The target was acyl-CoA thioesterase.

Target sequence: MYEKDYEIRWVDLDPNGHMRHSAYLDYGAQIRLSALADGGLTMAAMAKHGVGPVLFKESIEYHREIRGGETIRVGTELTGMSSNGKHWRMRHVIKKADGEVAAVIEVQGAWLDLRARRIAPAPAEVQTVVAELPKAEDYQVFDSSRR

Starting binder: GKSSLSDEELEELIISAFVFLIMNGFNETVYDDDDGETVEPDEAEFESLVEEFVESKGLSKDDRDDFLENFGKAKDEMYDDIAEEAEEEYR

Modelled complex:
Amino acid sequence: MYEKDYEIRWVDLDPNGHMRHSAYLDYGAQIRLSALADGGLTMAAMAKHGVGPVLFKESIEYHREIRGGETIRVGTELTGMSSNGKHWRMRHVIKKADGEVAAVIEVQGAWLDLRARRIAPAPAEVQTVVAELPKAEDYQVFDSSRR
Amino acid sequence: GKSSLSDEELEELIISAFVFLIMNGFNETVYDDDDGETVEPDEAEFESLVEEFVESKGLSKDDRDDFLENFGKAKDEMYDDIAEEAEEEYR
């Protein structure tokens, strides 16, 4: 699993001093983009290839509260790639400092061809970056829409 | 004669703007399971992020106006295709 530590920001907290539900999803998005960038799909590479991800579906299961002053560990792994190269799936896991899981996020998305302004198979170089991400034990290649 | 942007320069700005929106989480999820409908773009959020992007580029007024007109059309094209894909995958 690709992982990073994050210090909780005070803007992430609700009035009760716990992490807001939307902040969990923001850390999920952050780890996803960080993993892609470290693998070579940086902001500059997205612009160069005319490609970027779009998220279709996101679900989250909350297990533990997170309080101000904590450091969390956020990880991500690839759970699927579509056979036609258009779609991807990932799982993000948010852990407290003691290793307890605080939340699990499941995401499904696609690749945008920014020049053609449509969903399309990602370029081969981008597919390689994604395919080299750490894979979940339940990773699978799946079929998606025939468009 | 509105602006000094070539077609290629305009296209590169449009691509950069899409990447900027992606990196800022604009409309992260396009399907709402709770409502069973696709999520339409938040126009106020879109306008706010595009204004931020444009300010960072330091465009002339004519270049800015040309970009904004073309990017609005490009966003609409993109979101129509996204909505079609979401309907086929999740309906």
């Amino acid at each position: 699993m690709y992982e990073k530590d994050y210090e909780i920001r005070w803007v992430d907290l609700d009035p009760n001093g716990h992490m807001r539900h939307s902040a969990y999803l923001d850390y999920g998005a952050q780890i996803r983009l960080s993993a892609l960038a470290d693998g070579g799909l940086t902001m500059a590479a997205m612009a160069k290839h005319g490609v970027g991800p779009v998220l279709f579906k996101e679900s989250i299961e909350y297990h533990r509260e997170i309080r101000g002053g904590e450091t969390i560990r956020v990880g991500t792994e690839l759970t699927g790639m579509s056979s036609n190269g258009k779609h991807w799936r990932m799982r993000h896991v948010i852990k407290k400092a003691d290793g307890e899981v605080a939340a699990v996020i499941e995401v499904q998305g696609a690749w945008l061809d920014l020049r053609a302004r449509r969903i399309a198979p990602a370029p081969a170089e981008v597919q390689t970056v994604v395919a080299e991400l750490p894979k979940a034990e339940d990773y699978q290649v799946f079929d998606s829409s025939r468009r | 004669g509105k602006s000094s942007l070539s077609d290629e320069e305009l296209e590169e700005l449009i691509i950069s703007a899409f990447v900027f929106l992606i990196m800022n989480g604009f409309n992260e999820t396009v399907y709402d399971d709770d409502d069973g409908e696709t999520v339409e773009p938040d126009e106020a959020e879109f306008e706010s992020l595009v204004e931020e992007f444009v300010e960072s580029k330091g465009l002339s007024k004519d270049d800015r106006d040309d970009f904004l007109e073309n990017f609005g059309k490009a966003k609409d094209e993109m979101y129509d295709d996204i909505a079609e894909e979401a309907e086929e995958e999740y309906r």

All structures and effects on binding described here were computed, so they are plausible estimates rather than measurements.

## Trial 1: Three glutamates

With E11->V/E12->R/E77->K, the binder was predicted to bind far less tightly than its parent, the starting design. Binder E11 and E12 had formed salt bridges with target R115, and E77 with target R117. Positive charges facing these arginines may have been repelled, but the complex could not be modelled reliably.

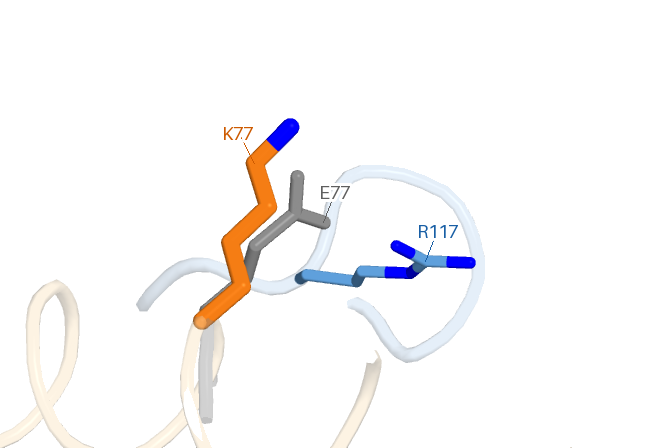
Binder E77->K beside target R117, with the old side chain gray, the new one orange and the target's residues blue. The close-ups each come from a single predicted structure, whose polar contacts are dashed; only those that persist from model to model count as bonds in the text.

## Trial 2: Two acids and a tyrosine

The E12->D/E28->K/Y90->F changes left predicted affinity about the same, and the parent was kept. The binder gave up salt bridges to target R115 and R32, while F90 preserved the tyrosine's packing without its hydrogen bond to target Q108. New backbone bonds from binder N27 and T29 to target L55 may have compensated.

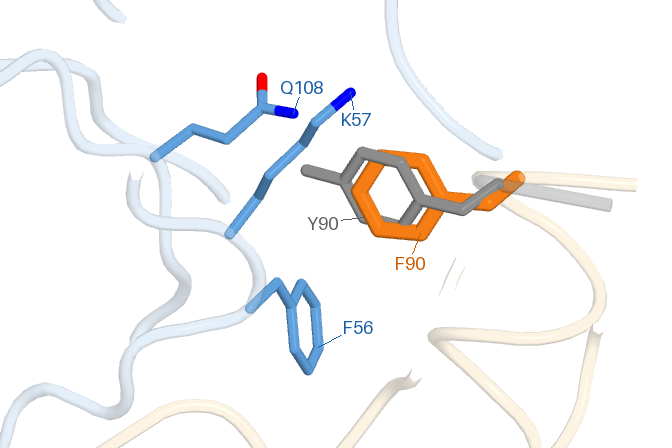
Binder Y90->F with target F56, K57 and Q108.

## Trial 3: Two isoleucines and a glutamate

When I14->L/I82->Q/E88->N was made, predicted binding fell sharply. Binder I82 had nestled against target F56, L112 and I119, whereas glutamine reached only F56. A polar amide probably suited this greasy patch poorly, though binder N88 also lost most of its contact with target R147.

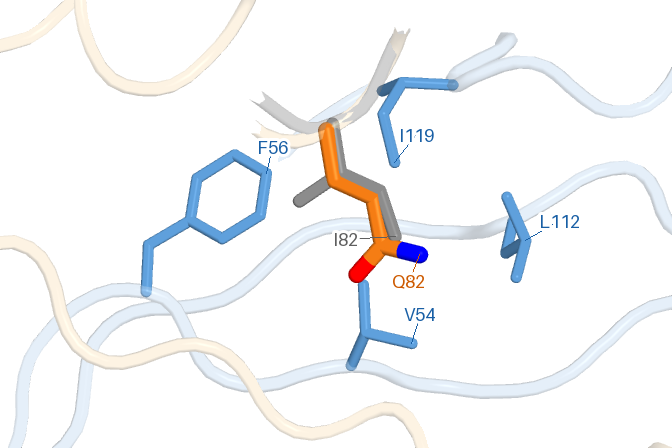
Binder I82->Q with target V54, F56, L112 and I119.

## Trial 4: Acids facing arginines

With E11->R/D81->N/E84->F, modelled binding was weaker than the parent's. Binder R11 and F84 made no lasting target contact, and salt bridges from positions 11 and 12 to target R115, and from 81 to target R147, disappeared. Removing several acids at once may have spoiled the match to this arginine-rich surface.

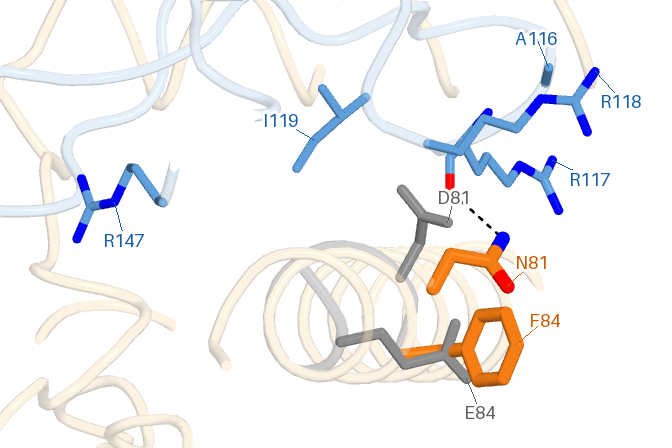
Binder D81->N/E84->F with target R117, R118, I119 and R147.

## Trial 5: A loop and helix 3

The T29->Y/E85->Q/A86->M changes severely compromised predicted affinity. Binder E85 had lain against target F56 and H87, hydrogen-bonded to target H87 and S145, and paired with target R147. Glutamine lost these contacts and lay by target R118 and I119, while binder M86 still met target F56. The whole binder shifted, making the cause hard to assign.

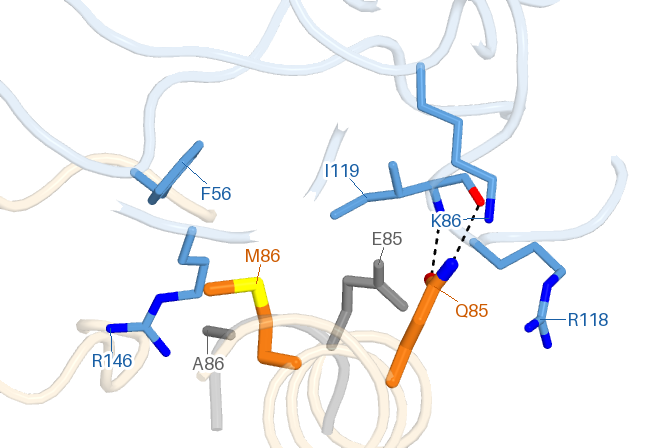
Binder E85->Q/A86->M with target F56, K86, R118 and I119, the old binder overlaid on the new pose.

## Trial 6: The strand and helix 3

Once V30->L/D81->A/Y90->F was introduced, computed binding went down. Binder V30 had made backbone hydrogen bonds with target L55 and F56, but leucine leaned on target V54 instead. Binder A81 lost the bonds to target I119 and R147, and F90 touched only target F56. Since Y90->F had been tolerated in trial 2, the other changes were likelier causes.

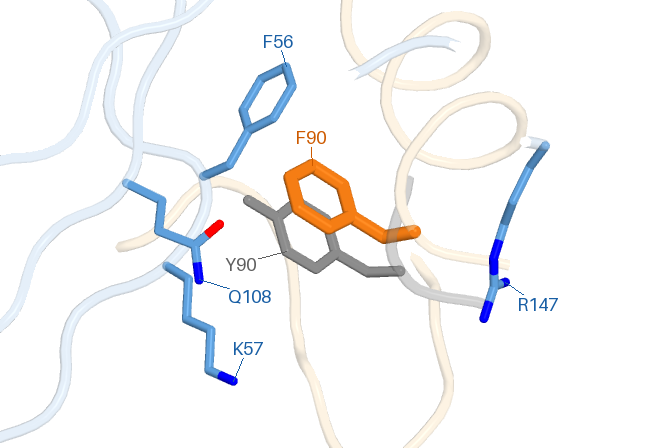
Binder Y90->F with target F56, K57, Q108 and R147.

## Trial 7: Adjacent isoleucines and an aspartate

With I14->M/I15->L/D33->S, the binder was expected to hold the target less tightly. Binder L15 kept target A47 and L114 but traded R115 for G50, and binder S33 lost the salt bridge to target K57. Position 14 remained marginal, so the altered branching at 15 or the missing charge at 33 probably mattered more.

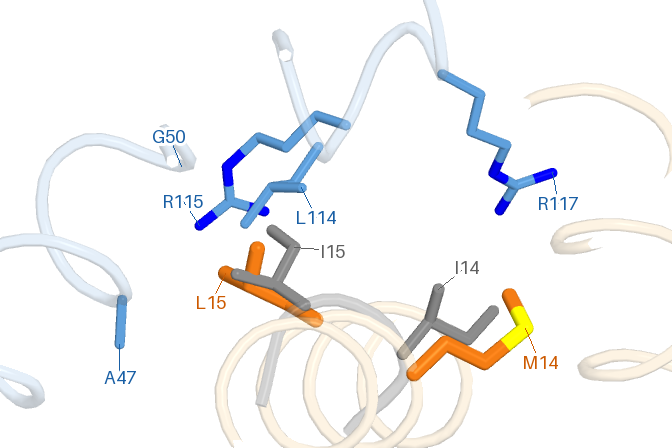
Binder I14->M/I15->L with target A47, G50, L114, R115 and R117.

## Trial 8: Small polar side chains

The I15->D/V19->S/D81->S changes greatly reduced predicted affinity. Binder D15 gained salt bridges to target R115 and R117 but gave up packing against target A47 and L114. Binder S19 lost target M43 and M46, and S81 retained only target R118. The new charge pairs apparently could not make up for the lost contacts, many of them hydrophobic.

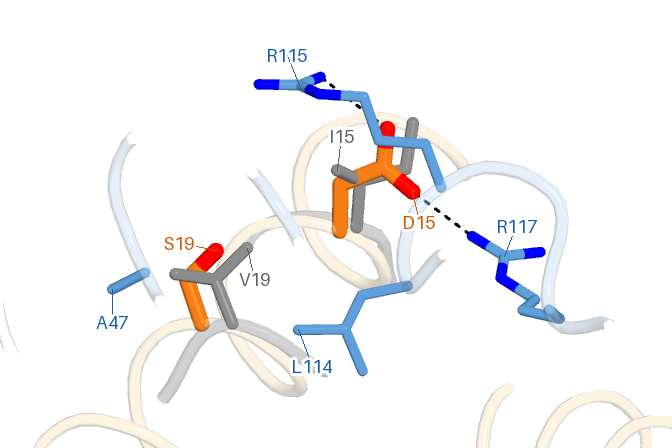
Binder I15->D/V19->S with target A47, L114, R115 and R117, the old binder overlaid on the new pose.

## Trial 9: A tryptophan and two isoleucines

When Y31->W/A86->I/E89->I was made, predicted binding went up, and this design became the parent. Binder W31 kept its backbone bond to target F56 and added packing against target K57. Binder I86 offered target F56 a larger side chain, and I89 exchanged hydrogen bonds to target S145 for packing that also included F56. Covering this aromatic ring with nonpolar groups plausibly helped, though no single change was isolated.

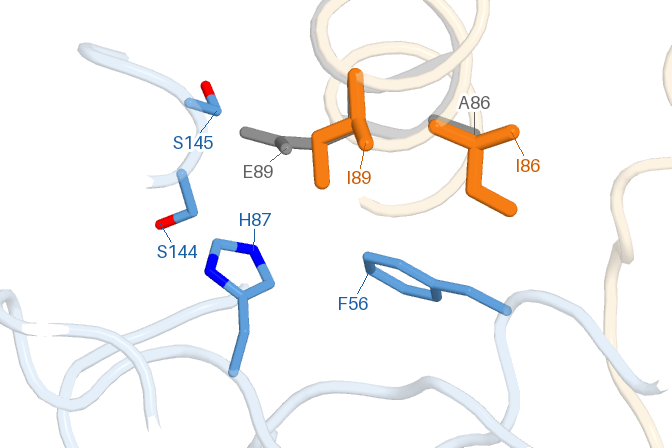
Binder A86->I/E89->I with target F56, H87, S144 and S145.

## Trial 10: A phenylalanine and two valines

With E28->F/M78->V/I82->V, the binder was predicted to bind more tightly still, and it became the new parent. Binder E28 had only grazed target V54, whereas phenylalanine rested on target V54 and L112. Binder V78 kept target L112 and R117 but released L114, and binder V82 moved from target L112 to F56 and I119. One larger and two smaller side chains may together have fitted this hydrophobic surface better.

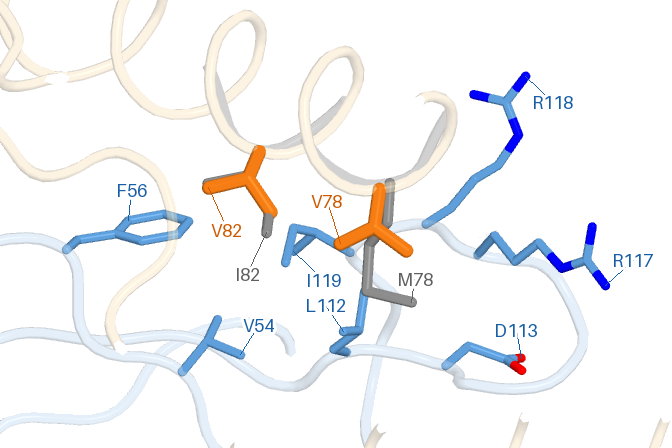
Binder M78->V/I82->V with target V54, F56, L112, R117 and I119.

## Trial 11: Side-chain size on two helices

The E11->D/I15->W/I86->M changes lowered predicted affinity relative to the new parent. The shorter binder D11 lost the salt bridge to target R117, W15 lost target A47, and M86 still touched target F56. As in trial 7, isoleucine's shape may have suited binder position 15 better than its replacement did.

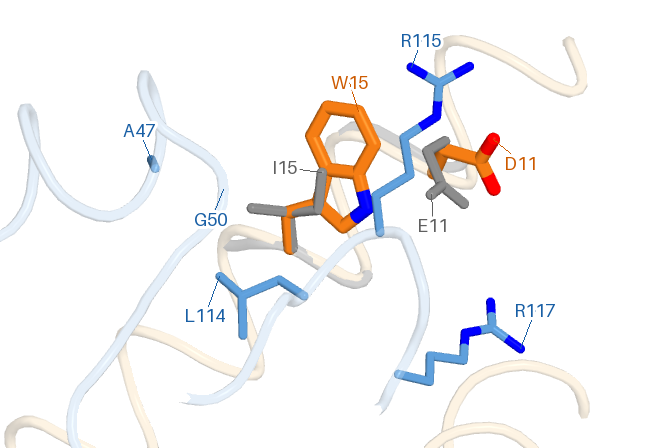
Binder E11->D/I15->W with target A47, L114, R115 and R117.

## Trial 12: Along helix 1

After E12->D/I22->L/M23->Q, computed binding stayed about level, and the parent was retained. Binder D12 preserved the salt bridge to target R115, and L22 stayed on target G52 while swapping P53 for V54. Binder Q23 kept target M43 but lost L33 and M46, suggesting some latitude at this spot.

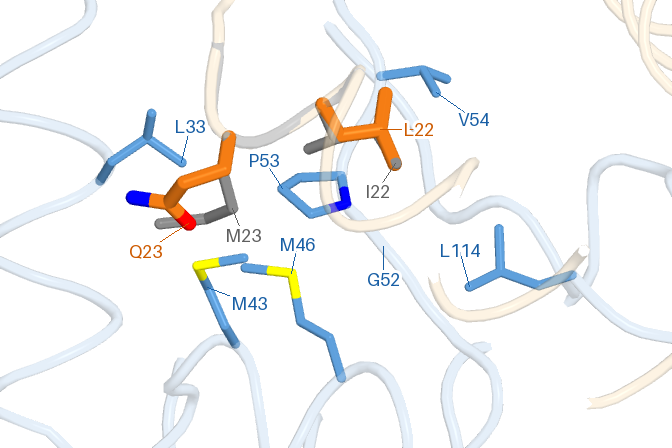
Binder I22->L/M23->Q with target L33, M43, M46, G52, P53 and V54.

## Trial 13: Aromatic exchanges

With F18->I/D33->W/Y90->W, modelled binding was much weaker. Binder I18 still met target L114, but W33 lost the salt bridge to target K57, and W90 lost both target F56 and the hydrogen bond to target Q108. Binder W31 also lost its hold on target F56 and K57, so the bulky new rings may have disturbed the pairing of the strands.

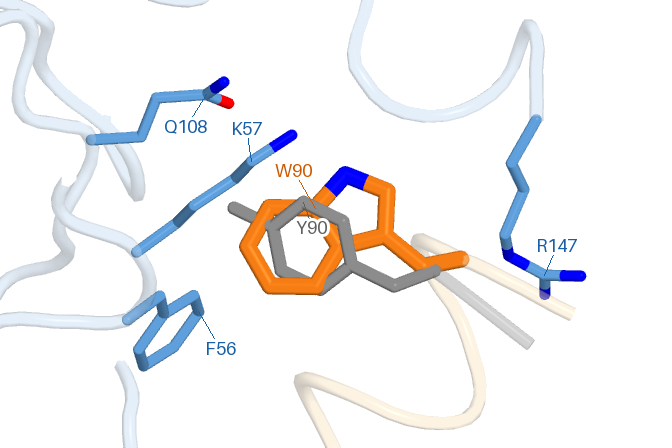
Binder Y90->W with target F56, K57, Q108 and R147.

## Trial 14: Two lysines and a threonine

The E12->K/V30->T/R91->K changes largely spared predicted affinity, and the parent stayed. Binder K12 lost the salt bridge to target R115, T30 kept target F56 but not L55, and position 91 still had no stable contact. Either that salt bridge was dispensable or new ones from binder E84 and E85 to target R147 offset it.

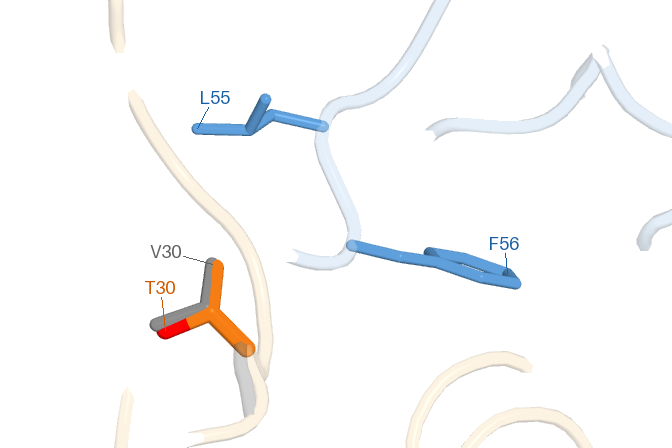
Binder V30->T with target L55 and F56.

## Trial 15: Neutral residues for three acids

When E11->Y/E77->T/D81->A was made, predicted binding hardly moved, and the parent was again kept. Binder Y11 and T77 lost their salt bridges to target R117 but lay against target R115 and R117, respectively. Binder A81 lost the hydrogen bond to target I119. These acids seemed inessential in this parent, although D81->A had been part of a setback in trial 6.

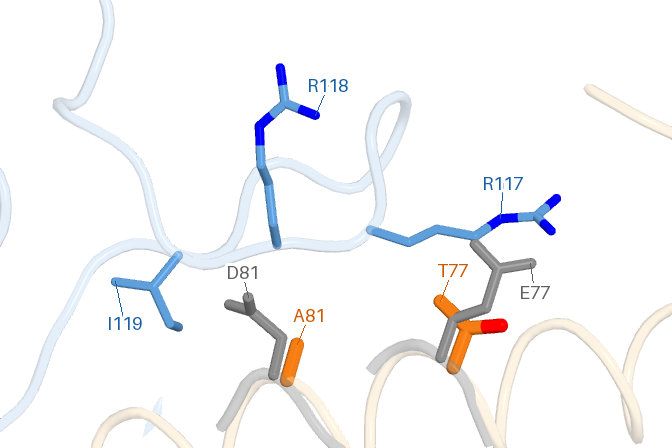
Binder E77->T/D81->A with target R117, R118 and I119.

## Trial 16: Two rings and an aspartate

With V19->Y/E85->W/Y90->D, the binder was predicted to bind far less tightly. Binder Y19 gained hydrogen bonds to the backbone of target M46, A47 and V51, but binder I15 and M23 each lost some packing, perhaps through crowding. Binder W85 added packing but lost the salt bridge to target K86, and D90 left target F56, K57 and Q108.

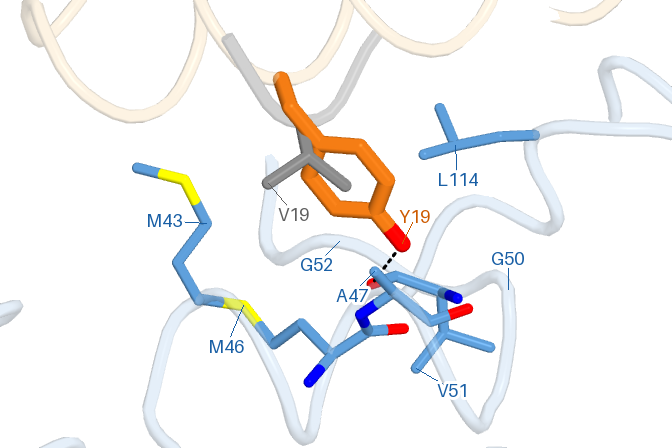
Binder V19->Y with target M43, M46, A47, V51 and L114.

## What the predictions favored

The best design came from trial 10. It carried Y31->W/A86->I/E89->I and E28->F/M78->V/I82->V, and was predicted to bind far better than the start, with a confidently modelled interface.

Final binder: GKSSLSDEELEELIISAFVFLIMNGFNFTVWDDDDGETVEPDEAEFESLVEEFVESKGLSKDDRDDFLENFGKAKDEVYDDVAEEIEEIYR

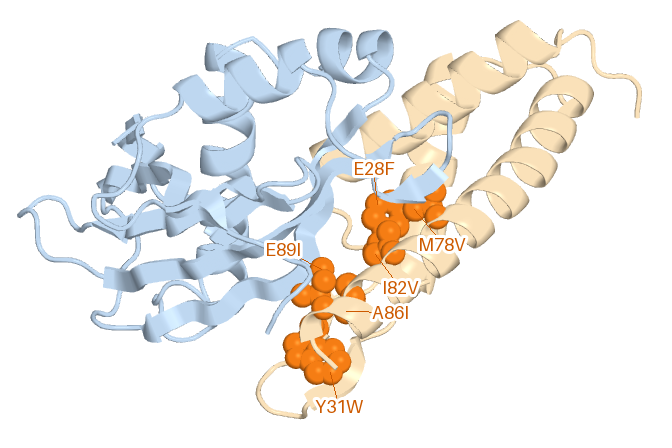
The final complex, with the target pale blue, the binder pale orange and side chains that differ from the start as orange spheres.

The predictions favored nonpolar cover for target V54, F56, L112 and I119. Binder F28, V78, V82, I86 and I89 supplied it, helped by tyrosine at 90, where phenylalanine could be tolerated. On the binder's strand, valine or threonine at 30 and tryptophan at 31 lay along target F56 and K57. On helix 1, the favored binder residues were the compact, branched I15 and V19, facing target M43, M46, A47 and L114, with binder F18, I22 and M23 alongside.

Among the binder's acids, E85 and D33 seemed worth keeping, while positions 11, 12, 77 and 81 could lose their negative charge in some combinations. The predictions disfavored polar residues at binder positions 15, 19 and 82, large rings at 15 and 19, methionine at 86, tryptophan or aspartate at 90, and several positive charges facing target R115 and R117. Because changes always came in groups, each of these preferences remained an inference.